Interviewer: The target is serine acetyltransferase from Coriobacteriia: MNINADFVVAAGGKGFPRSLGTLLLNPCFHAVALFRLSALLYRGHLEPLAKIVWCLNRMLYHVDLDYKAKLAPGFRLVHGLGVVIGAGVVSEGPLTVYQGVTIGGSHGRHREDGRGGVFWQPHFGSDVTLYTNSCVFGPVYVGDGAIVKAARIVTEDVEPGRKI

The starting nanobody, numbered sequentially along its chain, is: EVQLVESGGGLVQPGGSLRLSCAASGFPIGAYAISWVRQAPGKGLEWIGRINAFGDIEYNPSLQSLVTISRDNSKNTLYLQMNSLRAEDTATYYCARDDFYFGYYQYWGQGTTVTVSS

Here is the predicted structure of the unmutated complex.
């Protein structure tokens, strides 16, 4: 678990001694930290504990970040309230998610990943930003540097660098 | 600014070993997927392997027994250990940050040349 990159992005790039306020006073960072703990517990075969931590995250910070999701270091919530990230979601690099964003499946649809496997929820590259109340549904790829504008509903692949 | 700089190339005898380095600047190497690729003279690019932000390593099956990828996040550096080198391993070796799902190499180094010859 590499929470240090999550801390750095939450702190706006500030170094450890000057970023104590992020550790104590940034609820978006707290929500990311609880997600990381729940994912760690799940990978350690302690799923009942992972579920408890997931429940706490919902109660305290009003987010639904499934501990089965694979989110690379540098995951950042902005405002953070009302975010849903499903179990099959993968982000291969930093991902920034604003409030009200939903990422999940689409009617059980699945797709081959080109490596002998299948996926049914979105897979993101690096440095993707999802703005307020946007949605990304189904087995789609969202490429490096893509930006999804507020309130957009994405159900198809987004090429690298696109702003939609 | 994103930069990748390869080093460690040179002349080596058949059967020898060599470790290449890829120093990253402008981004934390541990948060991105990085590939090693090579290009032999007069040939196209050959993918060697990849390490992703989760630490998972994938290798080209034809090269898997000859190479080992590792990463040192504290030095922001990726390594390629090559063993039992043969004349056909003569190439320019690159590290590249890629768009994992779309197959683009958006950021490249200048490359480091490895020559395997008696």
């Amino acid at each position: 678990m590499n929470i240090n990159a999550d801390f750095v992005v939450a702190a706006g790039g500030k170094g450890f001694p000057r970023s104590l306020g992020t550790l104590l006073l940034n609820p978006c960072f707290h929500a990311v930290a609880l997600f990381r703990l729940s994912a760690l517990l799940y990978r350690g075969h302690l799923e009942p504990l992972a579920k408890i931590v997931w429940c706490l995250n919902r109660m305290l910070y009003h987010v639904d970040l499934d501990y089965k999701a694979k989110l690379a270091p540098g995951f950042r919530l902005v405002h953070g309230l009302g975010v849903v990230i499903g179990a099959g979601v993968v982000s291969e690099g930093p991902l920034t998610v604003y409030q009200g964003v939903t990422i999940g499946g689409s009617h059980g649809r699945h797709r081959e990943d080109g490596r002998g496997g299948v996926f049914w929820q979105p897979h993101f590259g690096s440095d993707v930003t999802l703005y307020t109340n946007s949605c990304v549904f189904g087995p789609v790829y969202v490429g490096d540097g893509a930006i999804v504008k507020a309130a957009r509903i994405v159900t198809e692949d987004v090429e690298p660098g696109r702003k939609i | 600014e994103v930069q990748l700089v390869e080093s460690g190339g040179g002349l080596v005898q058949p059967g020898g070993s060599l470790r290449l380095s890829c120093a990253a600047s402008g981004f934390p190497i541990g948060a991105y997927a990085i590939s090693w690729v090579r290009q032999a003279p007069g040939k196209g690019l050959e993918w060697i392997g990849r390490i992703n932000a989760f630490g998972d390593i994938e290798y080209n099956p034809s090269l898997q027994s000859l190479v080992t990828i590792s990463r040192d996040n504290s030095k922001n550096t990726l390594y390629l250990q090559m063993n039992s080198l043969r004349a056909e391993d003569t190439a320019t070796y690159y590290c590249a940050r890629d768009d994992f799902y779309f197959g683009y190499y958006q950021y490249w180094g200048q490359g480091t040349t490895v020559t395997v010859s008696s």

Designer: All structures and changes in binding here are predicted rather than measured.

Interviewer: What does F100K do in the binder's CDR3?

Designer: This variant is predicted to bind far better. Phe100 lies against the target's Glu92 and Arg115, a charged setting for a nonpolar ring. Lysine still touches Glu92 and adds a salt bridge to it, the likely source of the gain. The binder's Arg50 also loses a close approach to the like-charged Arg115. This becomes the parent sequence, the basis for comparison.

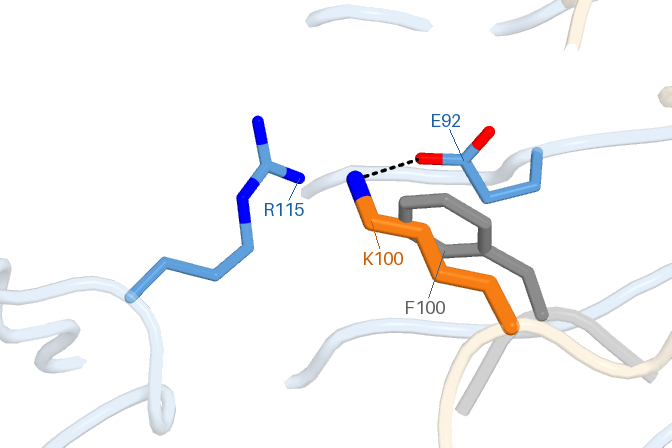
F100K is shown with the old side chain in gray, the new one in orange, and target Glu92 and Arg115 in blue. In every panel, a dashed line is a polar contact in that particular model; the description keeps to bonds found in a majority of the models.

Interviewer: And E58Y, in CDR2?

Designer: The predicted effect is strongly negative, so Glu58 stays. It forms a salt bridge with the target's Arg115, whereas tyrosine finds no lasting partner. A contact gained between binder Phe54 and target Glu92 apparently cannot replace that charge pair.

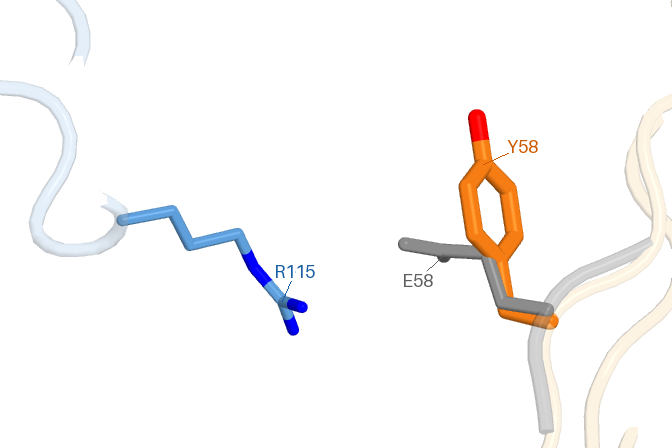
E58Y is shown with target Arg115.

Interviewer: How does F102R fare in CDR3?

Designer: It is predicted to bind much more weakly and is dropped. Phe102 rests on the target's Tyr141, Gly143, Asp157, Glu159 and Pro160. Arginine cannot be placed reliably, so its contacts are unknown, but this patch may need a flat nonpolar ring despite its acidic residues.

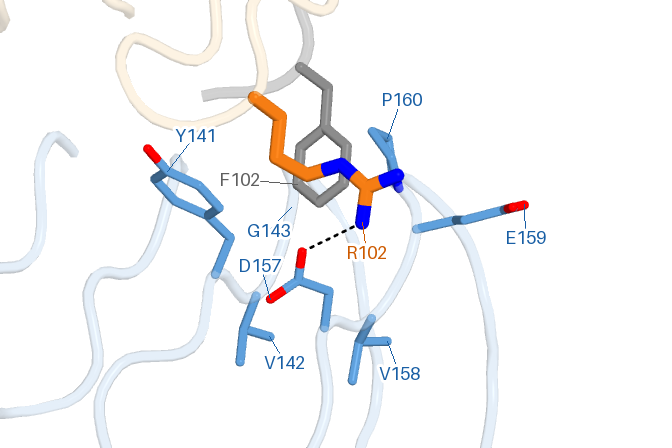
F102R appears beside target Tyr141 to Gly143 and Asp157 to Pro160.

Interviewer: What about G103N, next door?

Designer: Predicted binding is essentially unchanged, and the parent sequence keeps glycine. Neither residue touches the target consistently, which may explain the tolerance. The binder's Lys100 picks up a contact with target Arg115, without evident benefit.

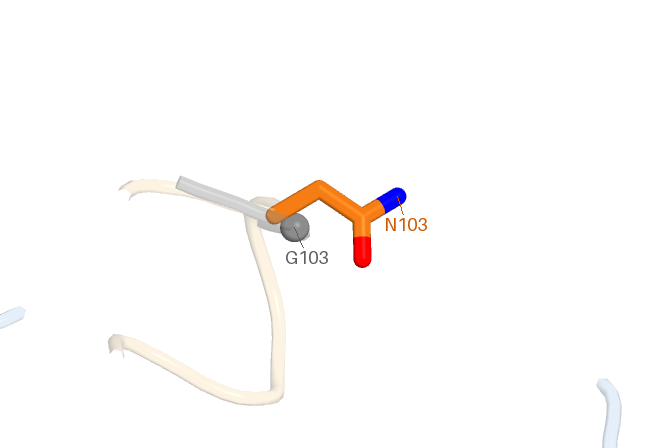
G103N is shown with no target residue near enough to draw.

Interviewer: What happens with Q106P, further along CDR3?

Designer: The variant is predicted to bind more tightly and becomes the parent sequence. Glutamine and proline both only graze the target's Asp144, so the contacts don't explain the gain. Proline restricts the backbone and might steady the loop, but that is conjecture.

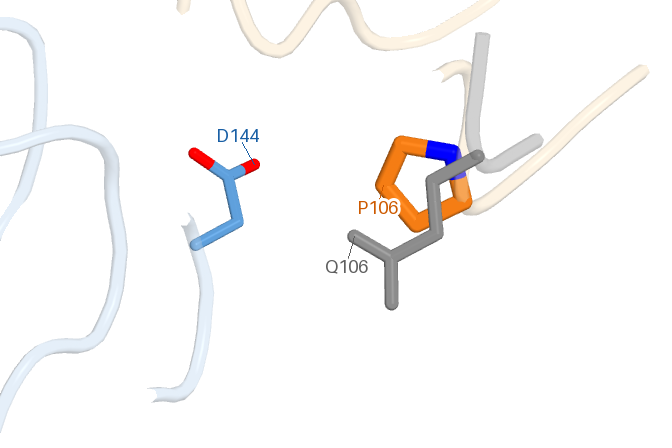
Q106P appears with target Asp144.

Interviewer: And G30Y, in CDR1?

Designer: The predicted effect is positive. Glycine hardly reaches the target's Pro73, while tyrosine lies against both Pro73 and Ala5, in a nearby helix. Covering this nonpolar surface probably outweighs the contact lost between binder Ala31 and target Pro94. Tyr30 joins Lys100 and Pro106 in the parent sequence.

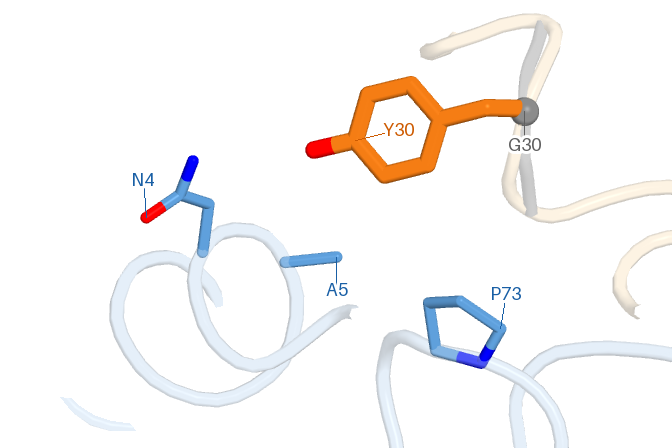
G30Y is shown near target Asn4, Ala5 and Pro73.

Interviewer: Back in CDR3, what does K100Q do?

Designer: It is predicted to bind worse, so lysine stays. Glutamine trades the salt bridge with target Glu92 for a hydrogen bond. It also removes a positive charge near target Arg115, and binder Tyr101 gains contact with target Gly125, yet the charge pair seems to be worth more.

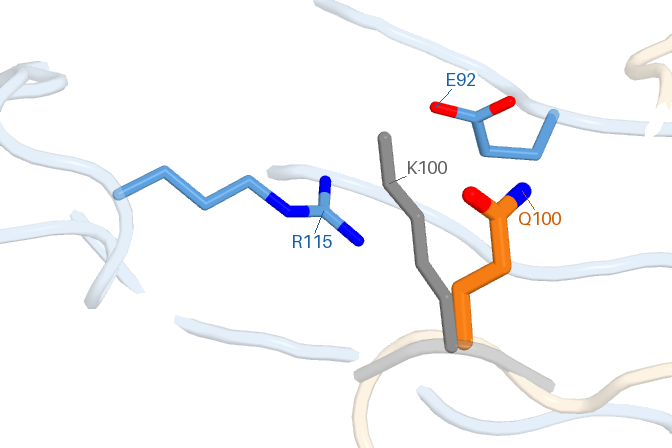
K100Q appears with target Glu92 and Arg115.

Interviewer: What about Y104F in the same loop?

Designer: By the model, this variant is less likely to bind, and it is set aside. Either ring sits against the target's Pro160, so the contacts leave the value of the tyrosine hydroxyl unexplained.

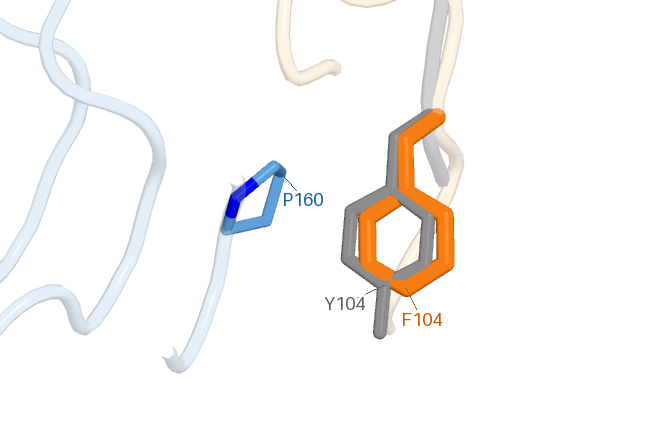
Y104F is shown beside target Pro160.

Interviewer: How does D99H turn out, also in CDR3?

Designer: It is predicted to bind far worse, so Asp99 remains. Aspartate touches the target's Asp144 and, despite their like charges, hydrogen-bonds to its backbone. Histidine contacts target Gly125, Gly143 and Asp144 but lacks that bond, which may matter more than relieving repulsion. Contacts also shift in CDR1 and CDR2, so the cause may not be purely local.

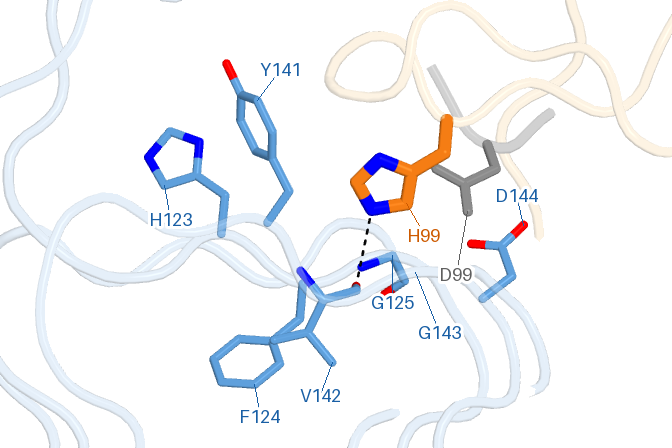
D99H appears among target His123 to Gly125 and Tyr141 to Asp144.

Interviewer: And F54L, in CDR2?

Designer: The predicted effect is large and negative, and Phe54 is kept. Its ring spans the target's Lys70, Leu71, Ala72 and Glu92, while the smaller leucine misses Glu92. The binder's Tyr30 and Ala31 also come away from the target's Ala5 and Pro73 patch, suggesting that the ring helps seat CDR1. New contacts, including a salt bridge from binder Arg50 to Glu92, do not compensate.

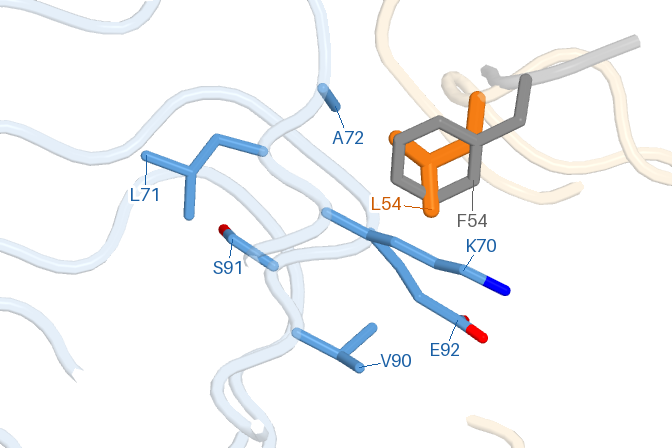
F54L is shown with target Lys70 to Ala72 and Val90 to Glu92.

Interviewer: What does F102Y do in CDR3?

Designer: This variant is predicted to bind much more weakly and is rejected. Tyrosine keeps most of phenylalanine's packing, apart from target Val158, and adds hydrogen bonds to the backbone of target Tyr141 and Val158. Those contacts don't readily explain the loss. With arginine also faring badly, one inference is that burying a polar group here costs more than it returns.

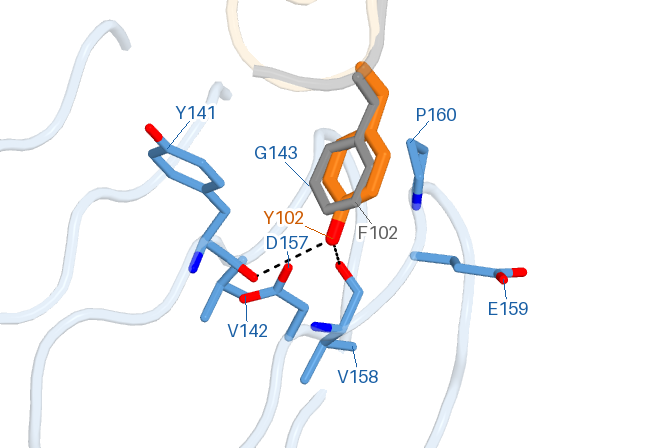
F102Y appears beside target Tyr141 to Gly143 and Asp157 to Pro160.

Interviewer: And the neighboring substitution, Y101L?

Designer: The model makes it far less likely to bind, so Tyr101 stays. Both residues contact the target's His123, Phe124 and Tyr141, but only tyrosine also touches Glu92 and hydrogen-bonds to it. The site seems to suit a ring among aromatic neighbors, with a hydroxyl for the acid.

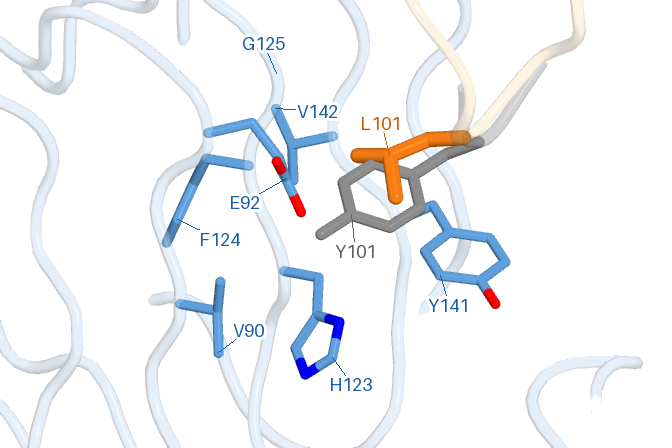
Y101L is shown with target residues including Glu92, His123, Phe124 and Tyr141.

Interviewer: What about R97H, at the base of CDR3?

Designer: It is predicted to bind much worse and is not kept. Arg97 forms a salt bridge with the target's Asp127. Histidine's placement is uncertain, but a shorter, mostly neutral side chain would probably fail to preserve that pairing.

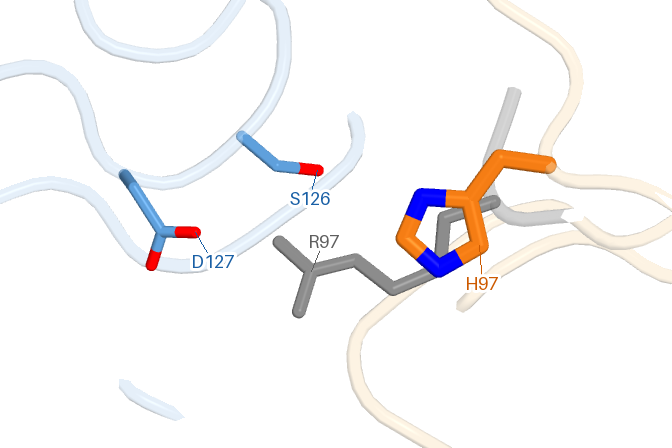
R97H appears with target Ser126 and Asp127.

Interviewer: What if K100F restores the starting residue?

Designer: The predicted effect is strongly negative, so lysine remains. Phenylalanine leans on the target's Arg115 and gives up the salt bridge to Glu92. The preference for lysine therefore holds with the binder's Tyr30 and Pro106 in place.

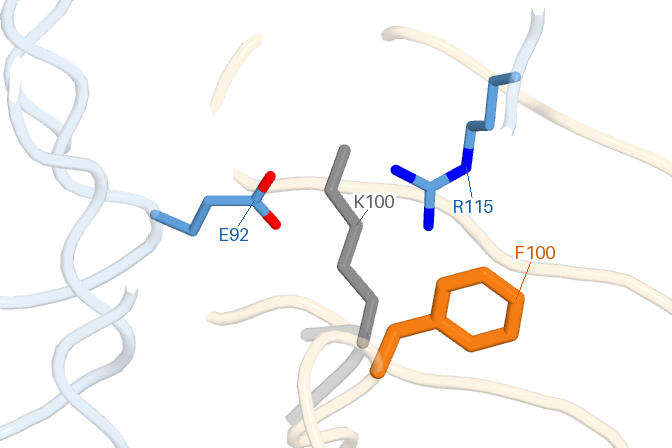
K100F is shown with target Glu92 and Arg115.

Interviewer: How does K100T compare with the parent sequence?

Designer: It is predicted to bind more weakly and is dropped. Short, uncharged threonine only brushes the target's Glu92, apparently lacking both the reach and the charge that let lysine pair with it.

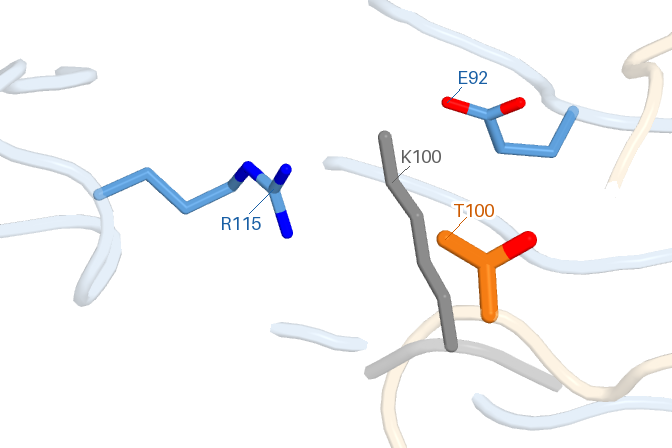
K100T appears near target Glu92 and Arg115.

Interviewer: And K100Y?

Designer: This variant is predicted to bind worse, leaving Lys100 in place. Tyrosine lies against target Glu92 without a salt bridge, and binder Tyr101 gains contact with target Gly125. Every neutral residue tried here trails lysine, which points to charge as its advantage.

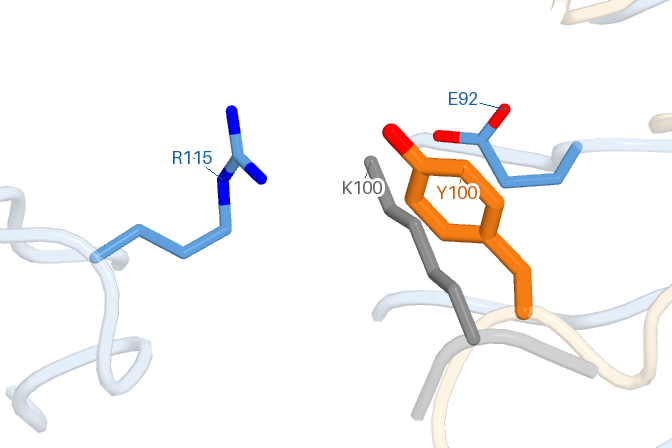
K100Y is shown beside target Glu92 and Arg115.

Interviewer: What does A31L do in CDR1?

Designer: The predicted effect is negative, and alanine stays. Ala31 touches the target's Pro73, and leucine reaches Pro94 as well. However, binder Tyr30 loses Pro73 and binder Ala53 loses target Ala72, so the extra bulk may displace its neighbors.

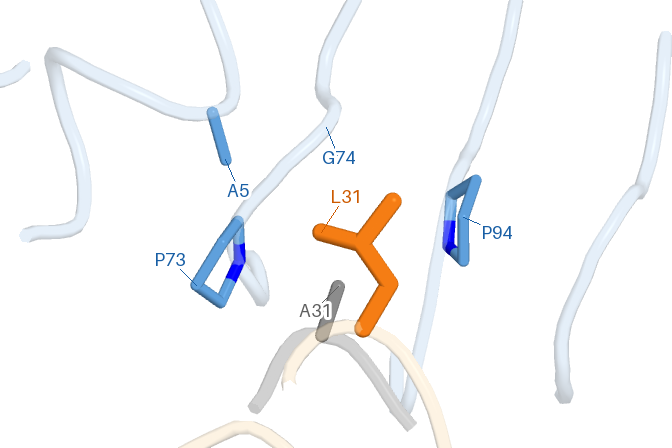
A31L appears with target Ala5, Pro73, Gly74 and Pro94.

Interviewer: Which design comes out best overall?

Designer: The one carrying G30Y, F100K and Q106P, which is predicted to bind far better than the start and has a confidently modelled interface: EVQLVESGGGLVQPGGSLRLSCAASGFPIYAYAISWVRQAPGKGLEWIGRINAFGDIEYNPSLQSLVTISRDNSKNTLYLQMNSLRAEDTATYYCARDDKYFGYYPYWGQGTTVTVSS

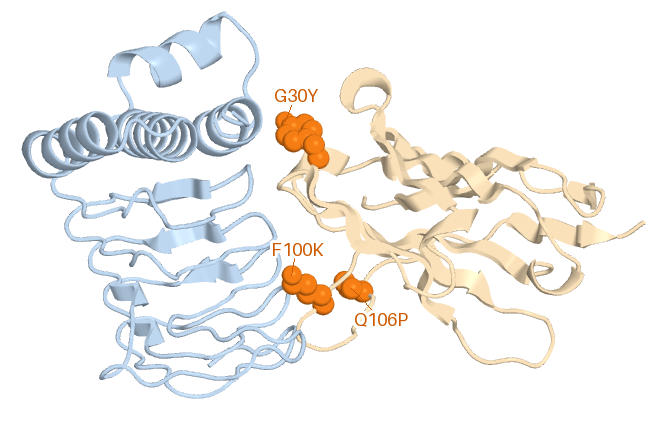
The final complex shows the target in pale blue and the binder in pale orange, with side chains that differ from the start as orange spheres.

Interviewer: What does this target want from a binder?

Designer: On this site, made mostly of loops, the predictions favor matched charges: binder Lys100 with target Glu92, binder Arg97 with target Asp127, and binder Glu58 with target Arg115. They also favor binder Asp99, which bonds to the backbone of target Asp144.

Around these, they favor particular aromatic side chains on the binder. Tyr30 covers the target's Ala5 and Pro73, Phe54 its Lys70 to Ala72 stretch, and Phe102 its Tyr141 and Pro160 patch. Binder Tyr101 links the target's aromatic cluster to Glu92, while binder Tyr104 rests on Pro160. Proline is preferred at binder position 106, for unclear reasons.

The predictions argue against removing those charge pairs, replacing the binder's rings at 54 or 101 with leucine, adding polarity at 102, or adding bulk at 31. Even phenylalanine and tyrosine are not interchangeable here, and added contacts alone do not ensure better predicted binding.